Fitting an antibody to ribosomal protein uL22

The starting design is an antibody Fv, a pair of heavy and light variable domains, set against bacterial large ribosomal subunit protein uL22.

Target: MQAKAVLRHTPTSPRKMRIVAGLIRGKQVDQAKAILMNSTKAASRNVMQTLKSAVANYSQKNPDTRAGDNDLFIKEIFVDEGPTIKRMLPAPMGRAYRIRKRSNHLTIIVDTVNPVS

Starting design: VH: DVQLQESGPSLVKPSQTLSLTCSVTGDSVTRSTWSWIRKFPGNRLEYMGYVKSNGKTNYNPSLKSRISITRDTSKNQYYLDLNSVTTEDTATYYCANTSTFYWGQGTLVTVSA VL: DIVLTQSPATLSVTPGNSVSLSCRASQSILIVLHWYQQKSHESPRLLIKAASTLQSGIPSRFSGSGSGTDFTLSINSVETEDFGMYFCQQTYNDPVTFGGGTKLEIK

Backbone model:
Amino acid sequence: MQAKAVLRHTPTSPRKMRIVAGLIRGKQVDQAKAILMNSTKAASRNVMQTLKSAVANYSQKNPDTRAGDNDLFIKEIFVDEGPTIKRMLPAPMGRAYRIRKRSNHLTIIVDTVNPVS
Amino acid sequence: DVQLQESGPSLVKPSQTLSLTCSVTGDSVTRSTWSWIRKFPGNRLEYMGYVKSNGKTNYNPSLKSRISITRDTSKNQYYLDLNSVTTEDTATYYCANTSTFYWGQGTLVTVSA
Amino acid sequence: DIVLTQSPATLSVTPGNSVSLSCRASQSILIVLHWYQQKSHESPRLLIKAASTLQSGIPSRFSGSGSGTDFTLSINSVETEDFGMYFCQQTYNDPVTFGGGTKLEIK
């Protein structure tokens, strides 16, 4: 039975997260972890945490399967746009500047390479 | 160290039920997913179905009305029952563990009058 | 059902030469494709899991590649013990299906 993990409200643009997500789409979990550990991109830590959560959720759903990282693959990975927070910061000339803080929601779905359980 | 051993009749008459036993050692039939696979003359393989750790089954649709896979946890065995066999069911039948991809040695079952 | 088409059906090779066996899926199965060897009077033996993962105890002359619909099993410098049947299997979707096999035989 496949398992999902969602990381909500990540303070990284969806574009930057999608670049990292693309590196591991469709790969075995052990390969994906190696890619993320060698990546210098800032979002890789969040993707790694979400991947570990998806793997842990798989073990909870399938307690008798004893699947390891080489038994699981990334079936789906995608990034949705999260809330954008608009803030006003003071400026030296008394007029506030508007800033936008983008966020995203990362979803990772893992499943076994063994026959469907 | 999981070992699987098929047993049962080598000859079955048409219209009867083919019944096979897989004896498992080195793991419990309540753990993991356990399957039946057959190999026809001519080397064509067919995945027949499996029983999950929770006891639920999944059958190949081509066999759905004829197949039953059950288990006996006290004997650490699982079973294949294939109803209403014909000569086209002549094959070597294997039991297999889906987590380790290990197969038993296989047993030839011939269906003939 | 996902159909796996193996080619060629028979492959004759002189020991020492290298070969490649093909398995093509009727739809994408990502990397969820496995390779087995079956010698005469033996059970199938898993060689490669998930397209490319060489199993413990399998000689390094075996390798697998591919994703999506096209997959290849390669054997570098074939040895006499390598002759037999080779099957691909997908476990991406139910029902689990196998390819028709490739017979590797001595030339």

Binder residues are marked heavy or light and numbered sequentially along each chain; unmarked residues belong to the target. Both chains gather around the target's C-terminal stretch, V113 to V116. The light chain also covers F73 and forms a salt bridge from light K49 to D71, while the heavy chain reaches D64 and R66. All structures and binding outcomes here are computed predictions, with nothing measured.

Problem: What happens with heavy K52W/F101P and light S52V/Y92W? Heavy K52 grazes S117, heavy F101 rests against N114 and P115, light S52 skims Q31, and light Y92 meets F73.

Solution: The result is a large predicted loss. No reliable pose emerges, so the contacts cannot identify a culprit.

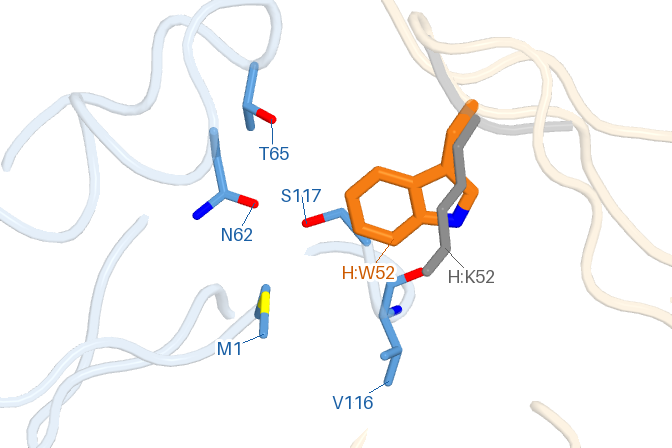
Heavy K52W, overlaid on the earlier pose near target V116 and S117, with the old side chain gray, the new one orange and target residues blue. Throughout, dashed lines are the polar contacts of just the one model drawn; the description keeps to bonds found in a majority of the models.

Problem: What does heavy S99L do? The serine only brushes T65 and N114.

Solution: Predicted binding stays about level. The leucine lies against T65 and its backbone hydrogen bonds to N114, but heavy F101 loses P115, perhaps offsetting those additions.

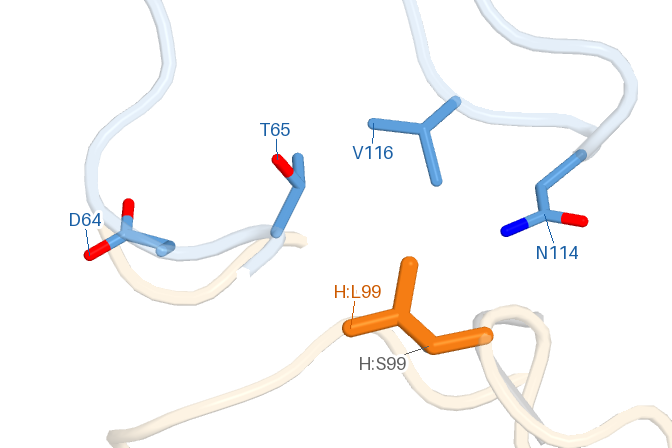
Heavy S99L near target T65 and N114.

Problem: How does heavy S32H fare with light S52G? These serines sit just within reach of D64 and Q31, respectively.

Solution: The prediction hardly moves. Neither replacement keeps a steady contact, suggesting these edge positions contribute little.

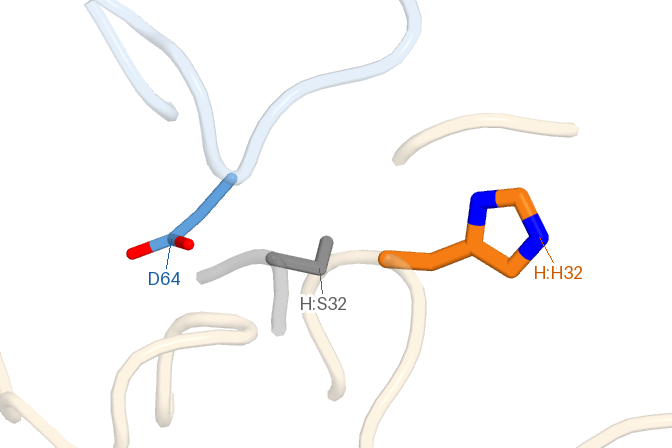
Heavy S32H near target D64.

Problem: What about heavy R31H with light V32L/T91Y/Y92F? Heavy R31 sits near the like-charged R66. Light V32 touches F73 and V113, and light Y92 touches F73. Light T91 hydrogen bonds to the V113 backbone and meets N114 and P115.

Solution: This variant comes out far behind in the prediction, without a dependable pose. Larger side chains at light 32 and 91 may crowd the interface, though neither is tested alone.

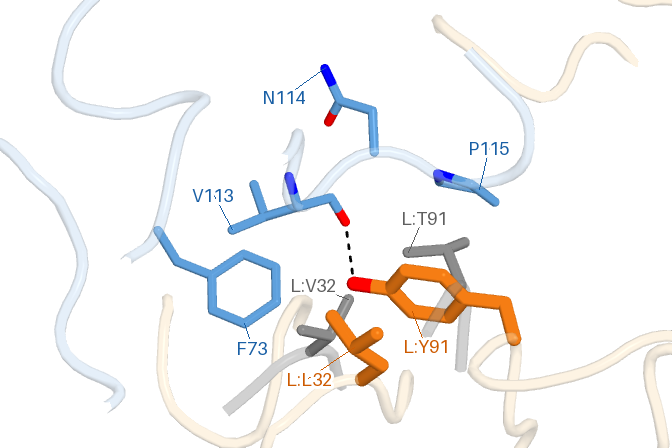
Light T91Y and V32L near target F73, V113 and P115.

Problem: What follows from light L30F? The leucine leans on F73.

Solution: The design is predicted to bind better, and the mutation is kept. The phenylalanine spans F73 and K75, while light Y92 trades F73 for a hydrogen bond to K75. A broad ring probably suits the neighboring aromatic ring and the lysine's hydrocarbon stem.

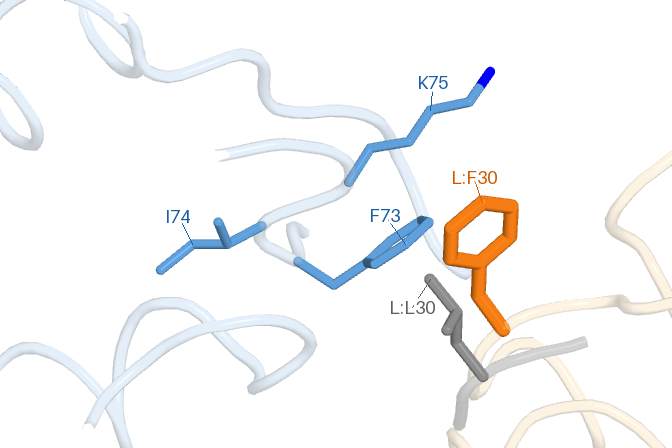
Light L30F near target F73 and K75.

Problem: What does heavy F101A do to the best design so far? The ring contacts N114 and P115.

Solution: The predicted effect is neutral. Alanine makes no lasting contact, the pose shifts, and heavy T98 leaves P115. The ring appears dispensable.

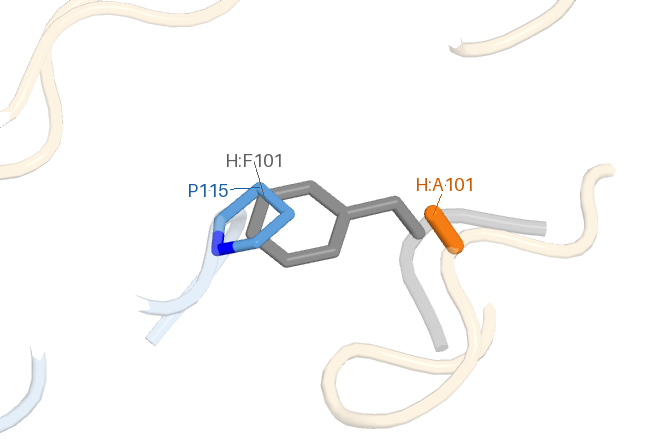
Heavy F101A near target P115, with the old binder overlaid on the new pose.

Problem: How do heavy F101L and light T91I fare together? The phenylalanine touches N114 and P115; the threonine touches P115 and hydrogen bonds to the V113 backbone.

Solution: There is no clear predicted change. Heavy L101 has no stable contact, and light I91 lies against N114 and P115. Light 91 and light H34 lose their bonds to V113, while heavy T33 gains one to the V116 backbone, possibly compensating.

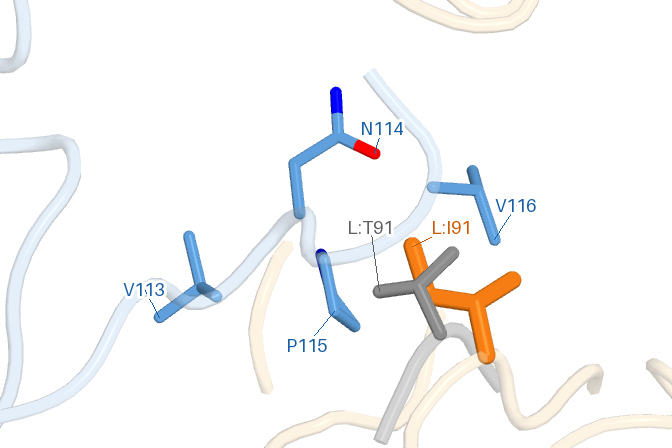
Light T91I near target V113, N114 and P115.

Problem: What comes of heavy T33K with light F30L? The threonine grazes V116, and the phenylalanine covers F73 and K75.

Solution: The pair is predicted to bind much worse, and no credible pose forms. The starting design docks with leucine at light 30, so suspicion falls on the lysine, whose length and charge may fit poorly beside V116.

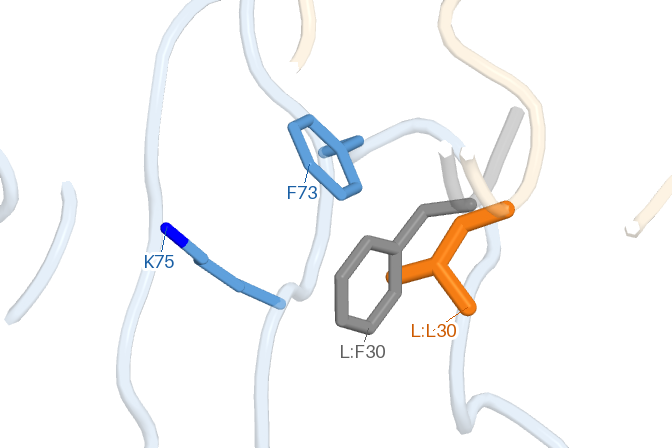
Light F30L near target F73 and K75.

Problem: What about heavy K52N/T98S with light F30G/I31V? Heavy K52 skims S117 and heavy T98 meets P115. Light F30 and I31 both touch F73, with the ring also reaching K75.

Solution: The predicted effect is strongly negative, with no trustworthy pose. Every side chain shrinks, and lost nonpolar cover over F73 is one plausible cause.

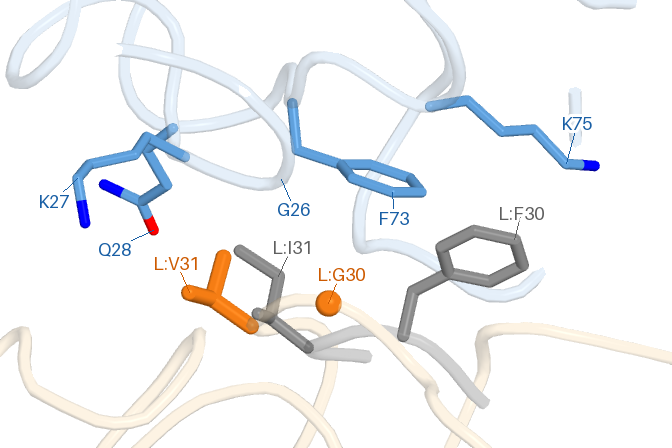
Light I31V and F30G near target F73 and K75.

Problem: What does heavy S53E/S99L bring? The serines make only glancing contact with D64 and N114, respectively.

Solution: It comes out ahead in the prediction, and both mutations carry forward. Heavy E53 forms a salt bridge with R66, and heavy L99 settles against N114. The leucine alone was neutral earlier, which hints at the charge pairing, although the glutamate is never isolated.

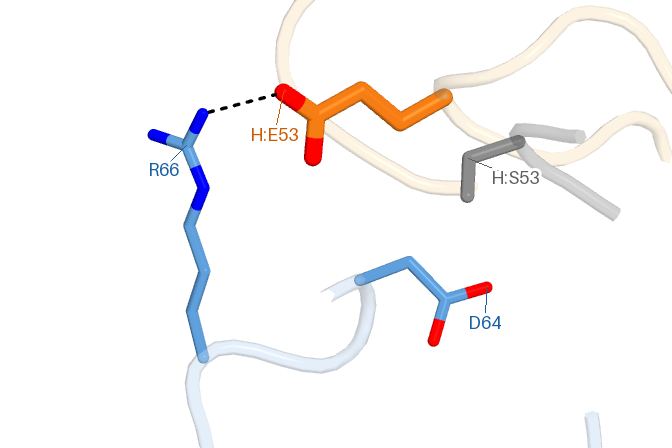
Heavy S53E near target D64 and R66.

Problem: How does light I31N/T91L fare? The isoleucine rests on F73, while the threonine meets P115 and bonds to the V113 backbone.

Solution: A large predicted loss follows, and the pose is unresolved. Polar asparagine may suit F73 poorly, or leucine may have an awkward shape for light 91, where isoleucine was tolerated.

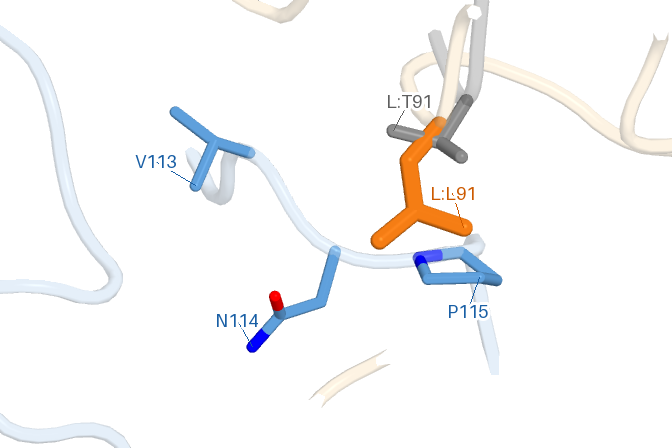
Light T91L, overlaid on the earlier pose near target V113 and P115.

Problem: What happens with heavy T98L/F101D and light I29V/T91A? Heavy T98 touches P115, and heavy F101 now only brushes V113 through P115. Light I29 has no steady contact; light T91 retains its V113 bond and P115 contact.

Solution: The set yields a predicted gain and becomes the best design so far. Heavy L98 and light A91 both meet P115, while heavy D101 and light V29 make no regular contact. Nonpolar surfaces may fit the proline better, but the credit cannot be divided.

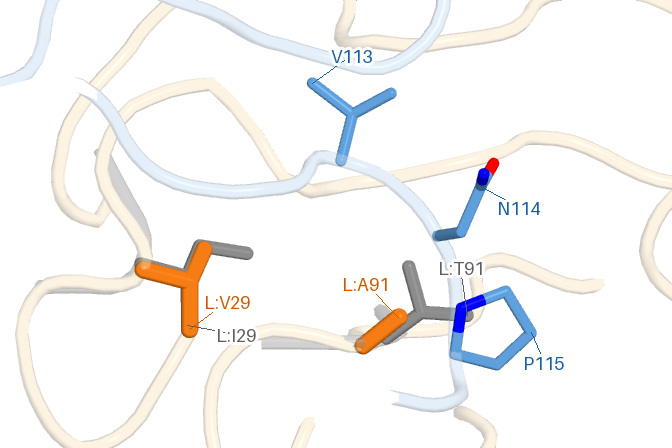
Light T91A and I29V near target V113 and P115.

Problem: What does light T53S/N93K/D94S do? The threonine hydrogen bonds to Q28 and Q31, the asparagine has no settled contact, and the aspartate grazes P115.

Solution: The predicted effect is positive, and all three mutations stay. Light S53 keeps only the Q28 bond, and the others lack steady contacts, so local contacts do not explain the gain. Elsewhere, heavy L98 moves from P115 to V116, heavy Y50 meets S117, and heavy K52 meets D64.

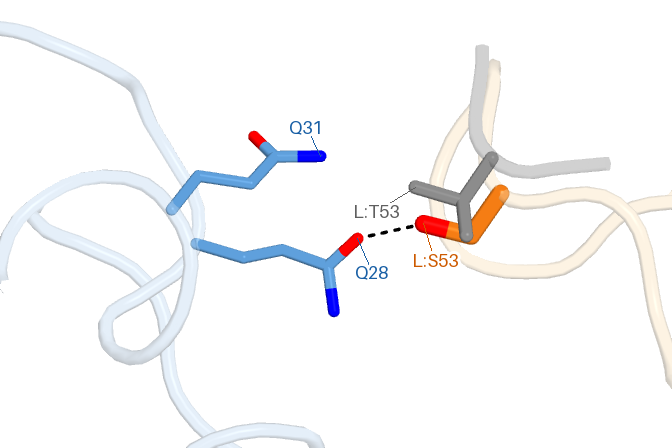
Light T53S near target Q28 and Q31.

Problem: What about heavy E53Y/L98Y with light Y92N? Heavy E53 by now has no steady partner, heavy L98 touches V116, and light Y92 lies along K75 and hydrogen bonds to it.

Solution: The variant falls far behind in the prediction. The new tyrosines reach D64 and V116, but light N92 loses K75, heavy N54 loses its bond to D64, and heavy L99 leaves V116. Heavy R31 also approaches the like-charged R66. These changes probably combine.

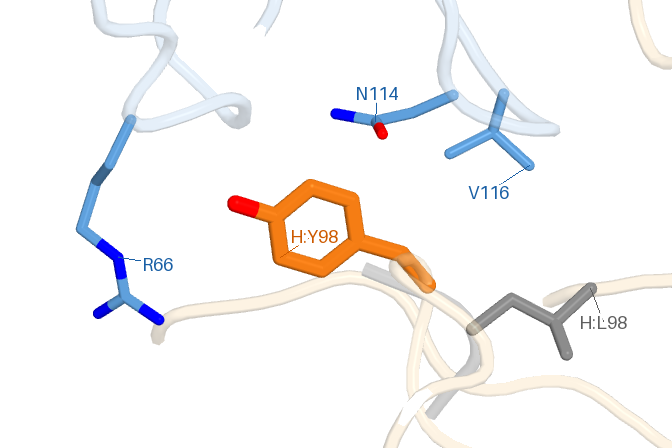
Heavy L98Y near target R66 and V116, with the old binder overlaid on the new pose.

Problem: What does heavy L98S do? The leucine sits against V116.

Solution: It is predicted to bind worse and is dropped. Serine merely grazes P115, heavy T33 also loses V116, and heavy R31 nears R66. A small polar side chain likely leaves the valine poorly covered.

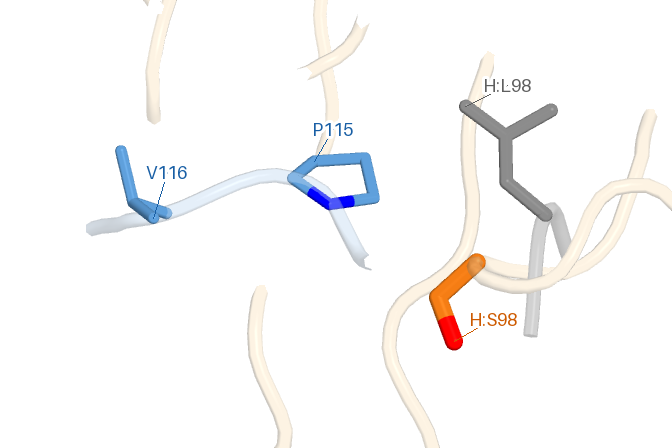
Heavy L98S near target P115 and V116.

The best design overall comes from round 13 and is predicted to bind far better than the start, with a confidently modeled interface. It carries heavy S53E/T98L/S99L/F101D and light I29V/L30F/T53S/T91A/N93K/D94S.

Final design: VH: DVQLQESGPSLVKPSQTLSLTCSVTGDSVTRSTWSWIRKFPGNRLEYMGYVKENGKTNYNPSLKSRISITRDTSKNQYYLDLNSVTTEDTATYYCANLLTDYWGQGTLVTVSA VL: DIVLTQSPATLSVTPGNSVSLSCRASQSVFIVLHWYQQKSHESPRLLIKAASSLQSGIPSRFSGSGSGTDFTLSINSVETEDFGMYFCQQAYKSPVTFGGGTKLEIK

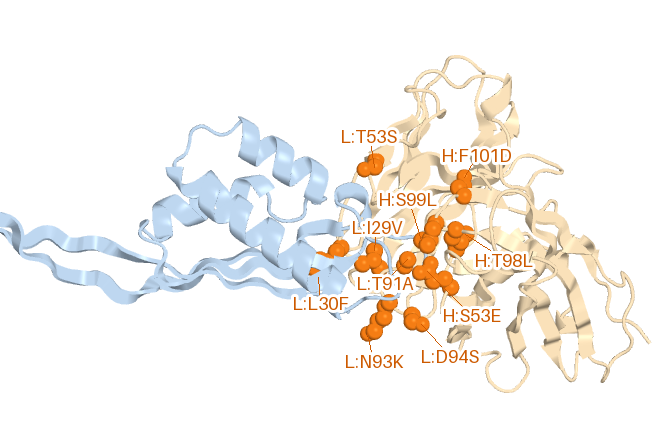
The final complex, with the target pale blue, the binder pale orange and side chains that differ from the start as orange spheres.

The predictions favor nonpolar cover over two target patches. Around F73, K75 and V113, that means an aromatic ring at light 30, aliphatic side chains at light 31 and 32, and tyrosine at light 92 bonding to K75. Along N114 to V116, it means leucines at heavy 98 and 99 and a small alanine at light 91. Single mutations give the firmest support to light F30 and heavy L98.

Polar contacts complete the favored model: light H34, light Q89 and heavy Y50 bond to the C-terminal backbone, light K49 pairs with D71, light S53 with Q28, and heavy N54 and K56 with D64. The predictions argue against serine at heavy 98 and, less certainly because these come in combinations, against lysine at heavy 33, tyrosine or leucine at light 91, and stripping cover from F73 or K75.